# A helical minibinder against a Danaus Kazal-like domain

The target is a Kazal-like domain-containing protein from Danaus, and the sequence used may represent just one domain of it.

Target sequence: MRPERSTEAKINFREGKTSTSEEPVKNCVCSKVYDPVCGSNDKSYYNICQLQCENKPGTVHVLHQGNCIPF

The site consists mostly of loops. The starting design, an 87-residue minibinder, met it with its first and third helices.

Starting design: QSVFEYMVYKQKIFYEYIKDEFIKLYKKGISIKELEKIFLKEKKKFMSLIRKIKKENNIDDENIYNTFVRDFDYFFSLLKILLKKLN

Folding the sequences together gives this model.
């Protein structure tokens, strides 16, 4: 069925688990102060608050202040 | 957000360019001291780009400028270490 259209297309029992992709919830409320850090996952973040918000506690740490360097 | 992502992208391109070019120059015998002079010129050019982007997008955050300067100084300190390991 359709809701078919909304149910079926969006909610496959395996792939359509939206909660999996969005865990934890990414409702970051961070200052707009630009103070970038390079995470241990080789990703640059706008500031440490963004790094902490986008990652589970203990999974990504700050490698250094500043954006990531390609070497 | 997209403006900052653009600036970060441009910074990444700049870093890769400087790294590759400075490795070549160092292998040709250009001293670290001379490379530092070249880097300061290239940094000045890049900071002019940052100022232009800030102006075009009405960004009034002075912290951005100081943050890029600090990042470039750190980058060059690491690049010097990398170059010295080539000997």
């Amino acid at each position: 069925m359709r809701p078919e259209r909304s149910t079926e297309a969006k909610i496959n029992f395996r792939e359509g688990k939206t909660s999996t992709s969005e865990e934890p919830v990414k409702n970051c409320v961070c200052s707009k102060v630009y103070d970038p850090v390079c995470g241990s996952n080789d990703k640059s973040y706008y500031n440490i608050c963004q790094l902490q918000c986008e990652n589970k506690p203990g999974t990504v740490h700050v490698l250094h202040q500043g954006n990531c360097i390609p070497f | 957000q997209s403006v900052f992502e653009y600036m970060v992208y441009k910074q990444k391109i700049f870093y890769e360019y400087i790294k590759d070019e400075f490795i070549k120059l160092y292998k040709k015998g250009i001293s670290i001291k001379e490379l530092e002079k070249i880097f300061l010129k290239e940094k000045k050019k890049f900071m002019s780009l940052i100022r232009k982007i800030k102006k075009e997008n009405n960004i009034d955050d002075e912290n951005i400028y100081n943050t890029f300067v600090r990042d470039f100084d750190y980058f060059f300190s690491l690049l010097k270490i990398l170059l010295k390991k080539l000997n």

On the target, the site takes in Tyr34 and Pro36, Ser44 in a strand, Tyr46, and the tail running from Gly66 to Phe71. The binder's helix 1 lay against Tyr46 and the tail, while helix 3 ran from Tyr34 along the tail to its end. All structures and changes in binding described here came from computation, and none was measured. Each round started from the best design so far and was compared with it.

## Along the target's tail

Round 1 changed the binder's Glu16 to Asn in helix 1, where the glutamate rested against the target's Pro70. The variant was predicted to bind about as well, and the swap was not kept. Asn16 still touched Pro70 in a shifted pose, suggesting that this contact did not need a negative charge.

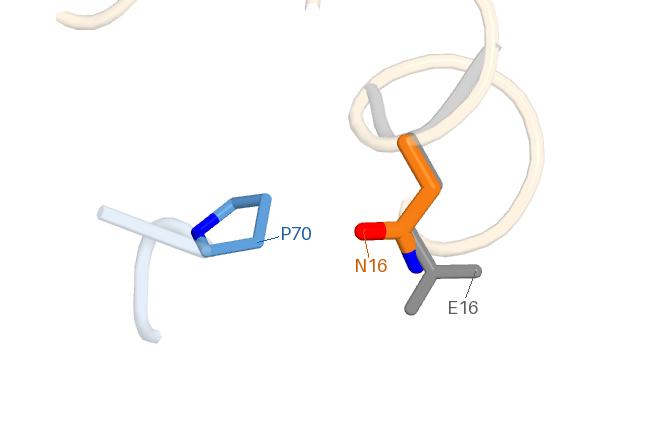
Glu16 to Asn near the target's Pro70, with the old side chain gray, the new one orange and target residues blue. These views use one predicted model apiece and draw its polar contacts as dashes; the discussion ignores those that don't recur across predictions.

In round 2, the binder's Leu79, which leaned on the target's Phe71 from helix 3, became Lys. This design was predicted to bind worse and was set aside. Its complex could not be modelled reliably, but a charged group may have been costly to bury beside the aromatic ring.

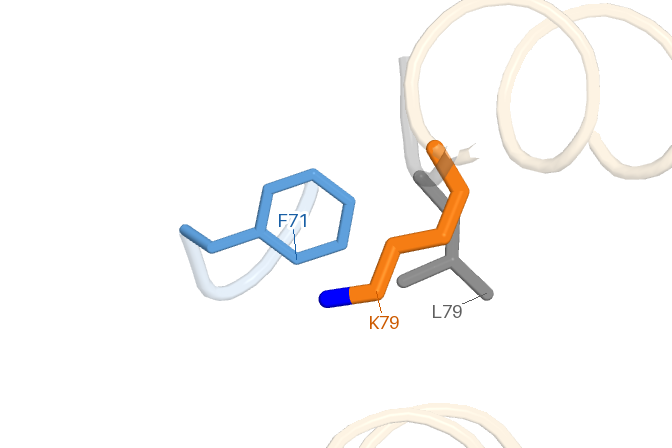
Leu79 to Lys, overlaid on the earlier pose beside the target's Phe71.

Round 3 swapped Leu82 to Lys, a turn further along helix 3, where the leucine also touched the target's Phe71. Predicted binding hardly changed, so leucine stayed. Lys82 kept the contact, although the binder's Thr67 lost its hydrogen bond to the backbone of the target's Tyr34. Position 82 may be exposed enough for lysine's carbon chain to meet the ring while its charge stays in water.

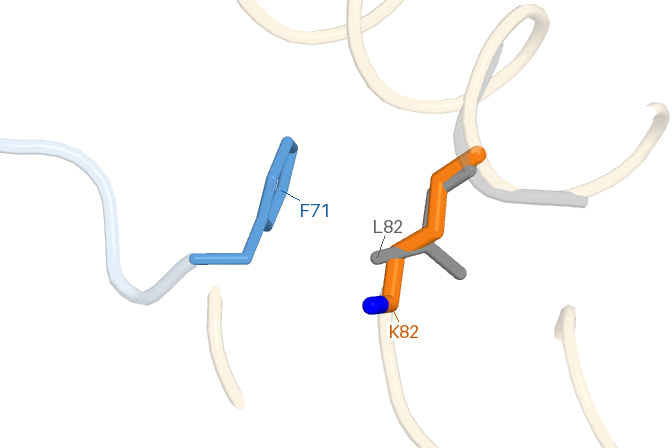
Leu82 to Lys next to the target's Phe71.

Round 4 combined Asp71 to Met with Tyr74 to Arg in helix 3. The binder's Asp71 had touched the target's Gly66 and hydrogen-bonded to the Asn67 backbone, while Tyr74 had lain against the target's His64 and Ile69. Together the swaps were predicted to bind more weakly, and they were dropped. No dependable pose emerged. Replacing an aromatic face with a charged side chain beside Ile69 could have hurt, but neither swap was tested alone.

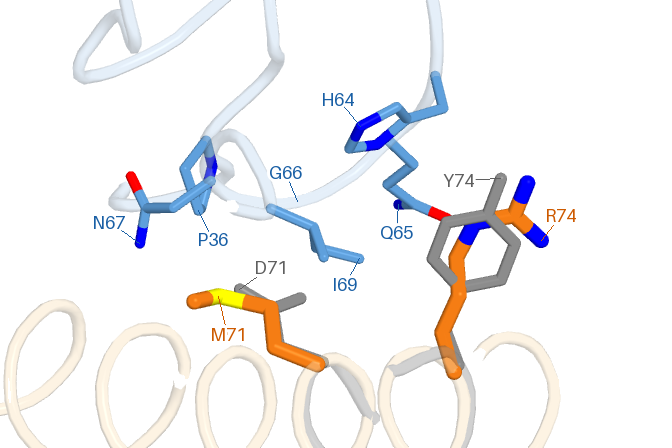
Asp71 to Met and Tyr74 to Arg, overlaid on the earlier pose with the target's Pro36, His64, Gln65, Gly66, Asn67 and Ile69.

Leu78, another helix 3 residue against the target's Phe71, became Ile in round 5. The design was predicted to bind much as before and was not adopted. The pose moved, but Ile78 still met the ring, so a nonpolar side chain of the same size apparently served despite its different branching.

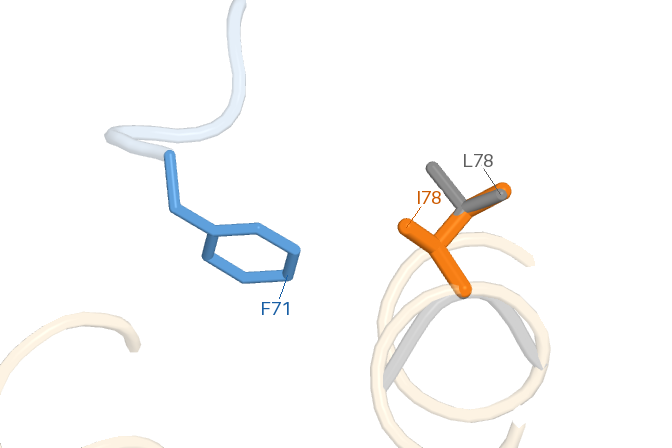
Leu78 to Ile beside the target's Phe71.

Round 6 changed the binder's Phe75 to Leu, at a helix 3 position that contacted both Ile69 and Phe71 of the target. The result was predicted to bind worse, and phenylalanine was retained. The variant's placement on the target was uncertain. Leucine is also hydrophobic, so the likely loss was the broad ring that spanned both target side chains.

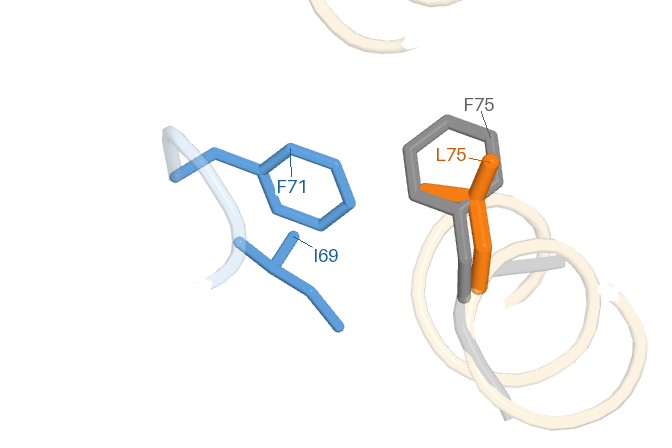
Phe75 to Leu, overlaid on the earlier pose with the target's Ile69 and Phe71.

## Helix 3, from the target's Tyr34 to its Phe71

In round 7, the binder's Ile64, which sat against the target's Tyr34, was swapped to Lys. This variant was predicted to bind more weakly and was discarded. It gave no trustworthy complex to inspect, but a flexible, charged side chain was probably a poorer cover for the tyrosine ring than a compact hydrophobic one.

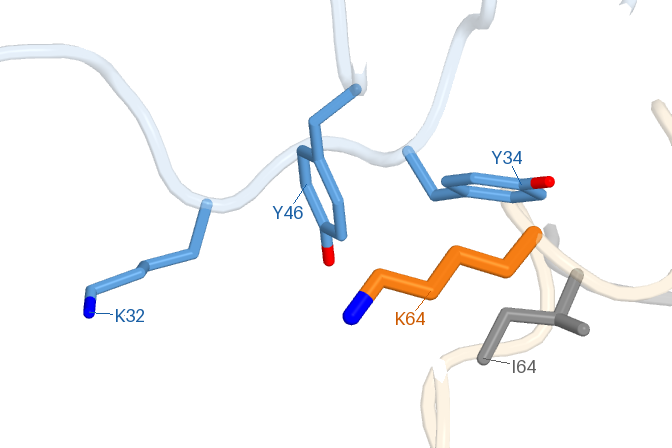
Ile64 to Lys, overlaid on the earlier pose with the target's Lys32, Tyr34 and Tyr46.

Round 8 returned to the binder's contact with the target's Phe71, changing Leu82 to Val. There was no real change in predicted binding, and the starting design remained the best so far. The shorter valine still reached the ring, consistent with an undemanding position at the edge of the interface.

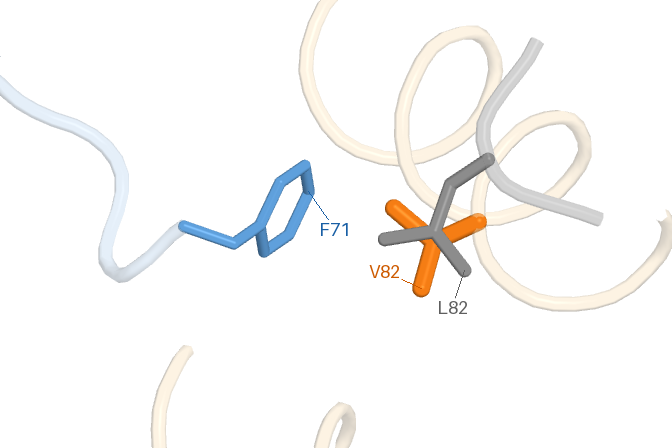
Leu82 to Val beside the target's Phe71.

Round 9 swapped the binder's Leu79 to Phe, also against the target's Phe71. It was predicted to bind about equally well and was not carried forward. Phe79 held the contact, but the pose shifted, the binder's Leu82 left the ring, and its Thr67 lost the hydrogen bond to the target's Tyr34 backbone. Taken with the lysine result, this suggested that position 79 needed hydrophobic character but gained nothing from extra bulk.

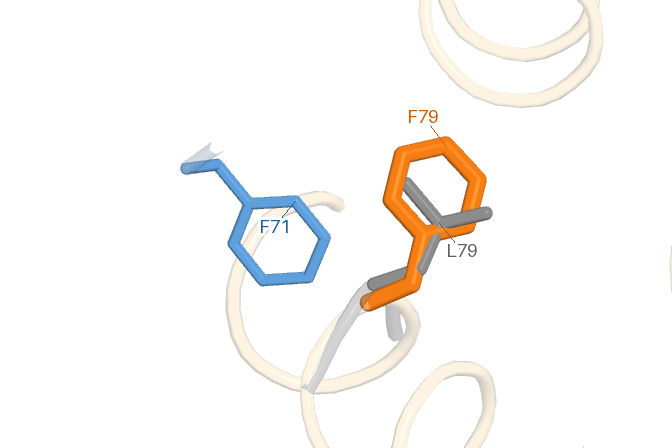
Leu79 to Phe against the target's Phe71.

Round 10 changed Phe72 to Leu, at a helix 3 position with no consistent contact with the target. The variant was predicted to bind better and became the best design so far. Leu72 did not engage the target either. Elsewhere, the binder's Lys19 gained contact with the target's Pro70, its Thr67 lost the hydrogen bond to Tyr34, and its Asp71 lost both the Gly66 contact and the bond to the Asn67 backbone. These changes did not explain the gain, which may have come from how the binder's helices fitted together.

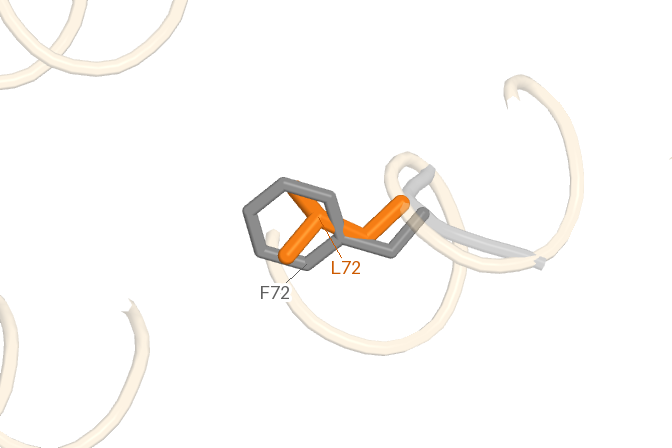
Phe72 to Leu, with no target residue close enough to be drawn.

With Leu72 in place, round 11 repeated Leu82 to Lys where the binder met the target's Phe71. The design was predicted to bind no better or worse, and leucine was kept. Lysine again touched the ring, supporting the idea that its charge could escape to solvent here.

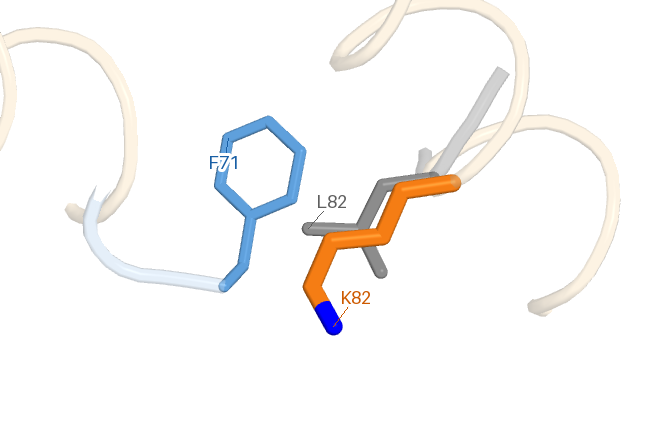
Leu82 to Lys near the target's Phe71.

Round 12 likewise repeated Leu82 to Val at that same contact. Predicted binding stayed level, and the swap was left behind. Val82 still touched the target's Phe71, though the pose shifted and the binder's Lys19 lost its new contact with Pro70. Side-chain length seemed to matter little at position 82.

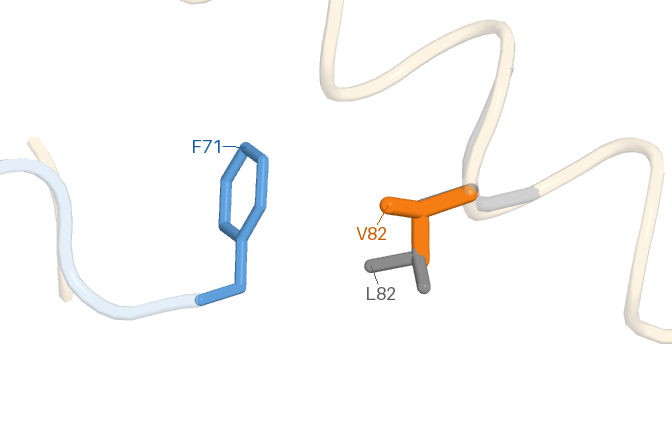
Leu82 to Val near the target's Phe71.

Round 13 paired Phe68 to Tyr with Asp71 to Met in helix 3. The binder's Phe68 had rested on the target's Tyr34, and its Asp71 by now only grazed Pro36, Gly66 and Asn67. The pair was predicted to bind more tightly, and both swaps were carried forward.

Tyr68 kept the ring contact and added a hydrogen bond to the target's Tyr34, while Met71 settled against Pro36, Gly66 and Asn67. The binder gave up the contacts of Val8 with Asn67 and Lys19 with Pro70, as well as the hydrogen bond from Asn63 to the Tyr34 backbone. A long, uncharged methionine plausibly filled this patch better than aspartate, but the credit could not be divided between the swaps. Met71 had also appeared in round 4, so that setback may have owed more to Arg74, although the backgrounds differed.

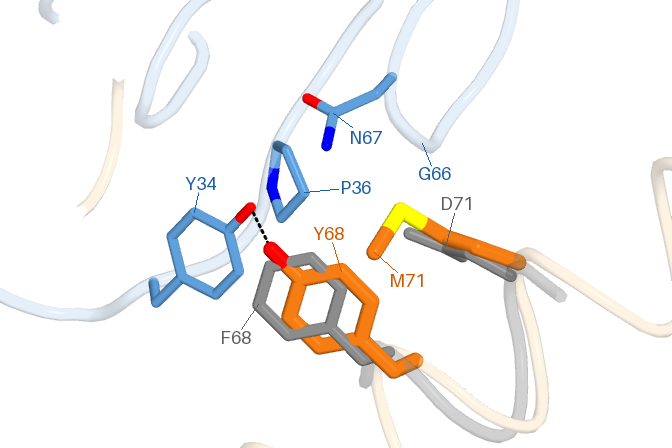
Phe68 to Tyr and Asp71 to Met with the target's Tyr34, Pro36, Gly66 and Asn67.

## The binder's periphery and the Tyr34 contact

Round 14 swapped Ser2 to Pro at the start of helix 1, where the serine had no lasting contact with the target. It was predicted to bind about the same and was not kept. Pro2 made no lasting contact either, and proline is often tolerated in a helix's first turn.

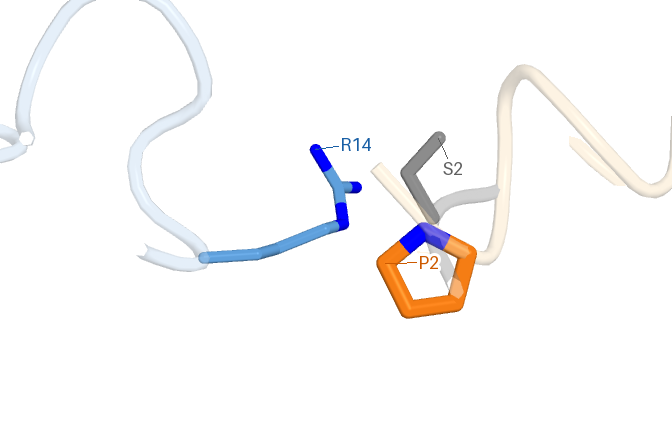
Ser2 to Pro, with the target's Arg14 drawn.

In round 15, the binder's Lys33, in helix 2 and clear of the target, became Ser. Predicted binding was essentially unchanged, so lysine remained. Serine also stayed off the interface, and the lost charge apparently mattered little there.

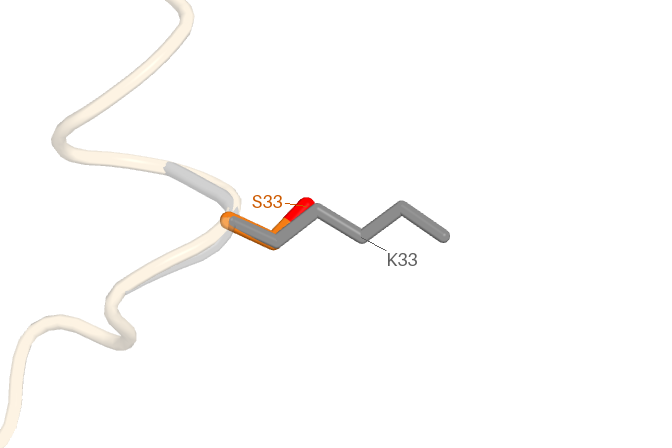
Lys33 to Ser, with no target residue near enough to be shown.

Round 16 changed the binder's Tyr68 to Met, at the position that both lay against the target's Tyr34 and hydrogen-bonded to it. This design was predicted to bind far worse and was rejected. No reliable pose was found. Since phenylalanine and tyrosine had both supported the contact, the missing aromatic ring was a likelier cause than the missing hydroxyl alone.

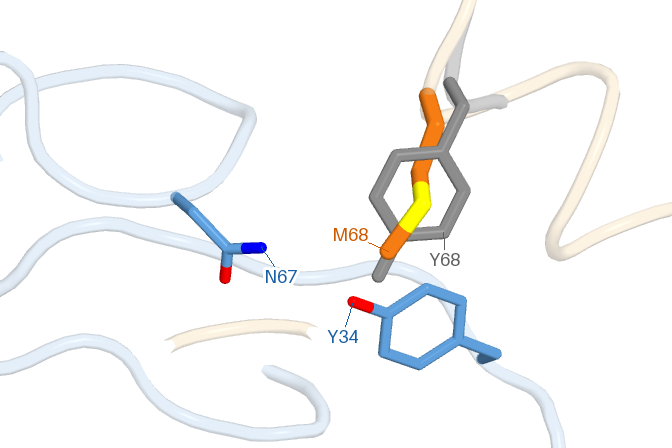
Tyr68 to Met, overlaid on the earlier pose with the target's Tyr34 and Asn67.

Round 17 swapped Lys54 to Leu in helix 2, where the lysine made no regular contact with the target. The variant was predicted to bind better and took over as the best design so far. Leu54 also stayed away from the target. The binder's Asn63 regained its hydrogen bond to the Tyr34 backbone, while its Tyr68 lost the hydrogen bond to Tyr34. That exchange did not clearly account for the result, and leucine may instead have steadied the binder's own fold.

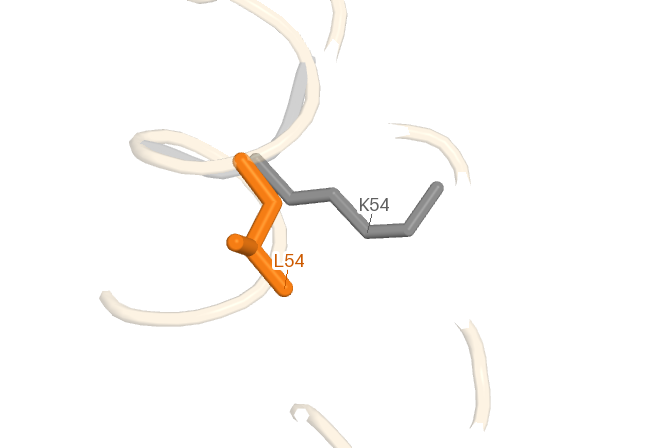
Lys54 to Leu, with no target residue within drawing range.

## Helix 1 against the target's tail

Round 18 combined Tyr15 to Val with Glu16 to Ala. The binder's Tyr15 had covered the target's Ile69 and Pro70, and Glu16 had touched Pro70. The design was predicted to bind more weakly, and neither swap was kept. Val15 only brushed those residues, Ala16 had no stable contact, and in the shifted pose the binder's Lys19 lost its hydrogen bond to the Pro70 backbone. The smaller side chains probably left the tail poorly covered, though their effects were not separated.

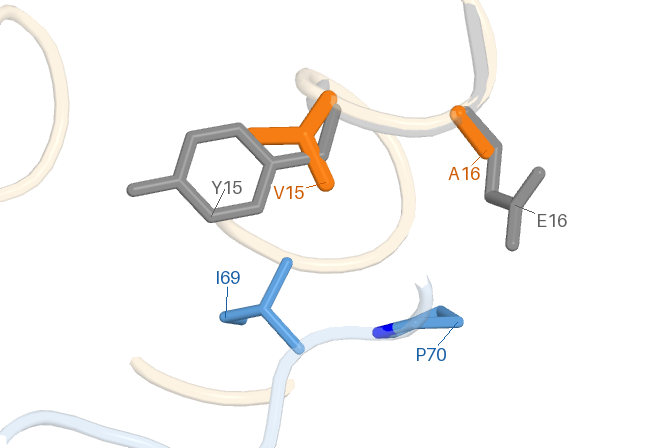
Tyr15 to Val and Glu16 to Ala beside the target's Ile69 and Pro70.

Round 19 paired Gln1 to Arg with Gln11 to Tyr. The binder's Gln1, in the loop before helix 1, had no persistent target contact, while Gln11 hydrogen-bonded to the target's Asn67. The variant was predicted to bind far more weakly and was dropped. Arg1 stayed off the interface, Tyr11 touched Asn67 without the hydrogen bond, and the binder's Tyr74 lost contact with the target's Ile69. Replacing a matched amide partner with a bulky ring was the likelier cause, although a contribution from Arg1 could not be excluded.

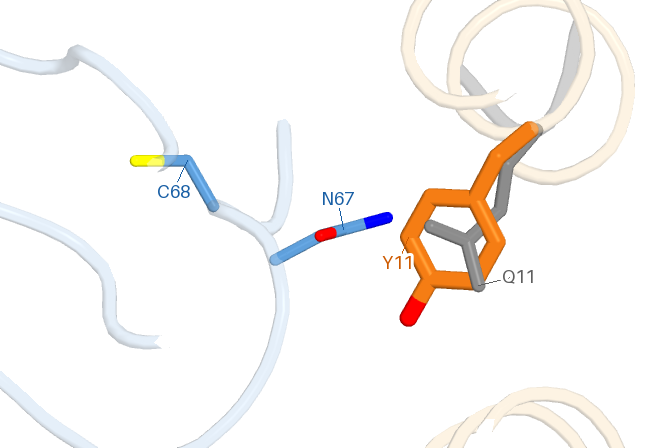
Gln11 to Tyr near the target's Asn67 and Cys68.

## What the target wants from a binder

The best design overall came from round 17 and carried Lys54 to Leu, Phe68 to Tyr, Asp71 to Met and Phe72 to Leu. It was predicted to bind far better than the starting design, with a confidently modelled interface.

Final design: QSVFEYMVYKQKIFYEYIKDEFIKLYKKGISIKELEKIFLKEKKKFMSLIRKILKENNIDDENIYNTYVRMLDYFFSLLKILLKKLN

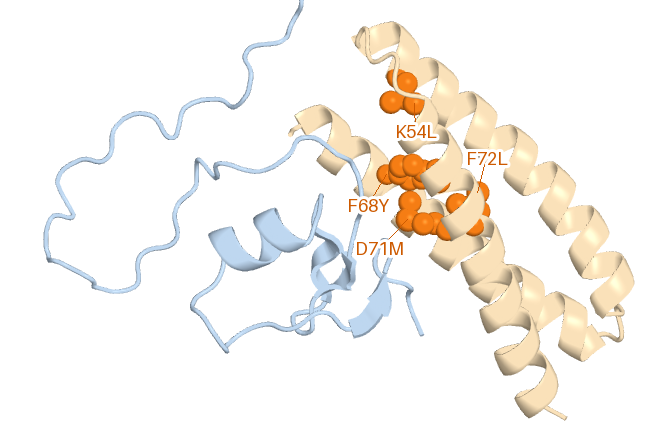
The final complex, with the target pale blue, the binder pale orange and side chains that differ from the start shown as orange spheres.

Around the target's Tyr34, the predictions favored an aromatic ring at binder position 68 and a hydrophobic residue at 64. Tyr68 came in together with Met71, which covered the target's Pro36, Gly66 and Asn67, and the best design did without the hydrogen bond from Tyr68.

Along the target's tail, they favored Phe75 across Ile69 and Phe71, with nonpolar side chains at binder positions 78 and 79. Paired swaps also argued, less directly, for keeping the binder's Gln11 as a hydrogen-bonding partner for Asn67, and Tyr15 and Tyr74 as broad covers for Ile69. Binder position 82 accepted leucine, valine or lysine. Away from the interface, leucines at 54 and 72 each improved predicted binding, so the binder's own packing may deserve attention.

The predictions weighed against lysine at binder positions 64 and 79, against giving up the ring at 68 or 75, and against shrinking 15 and 16 together.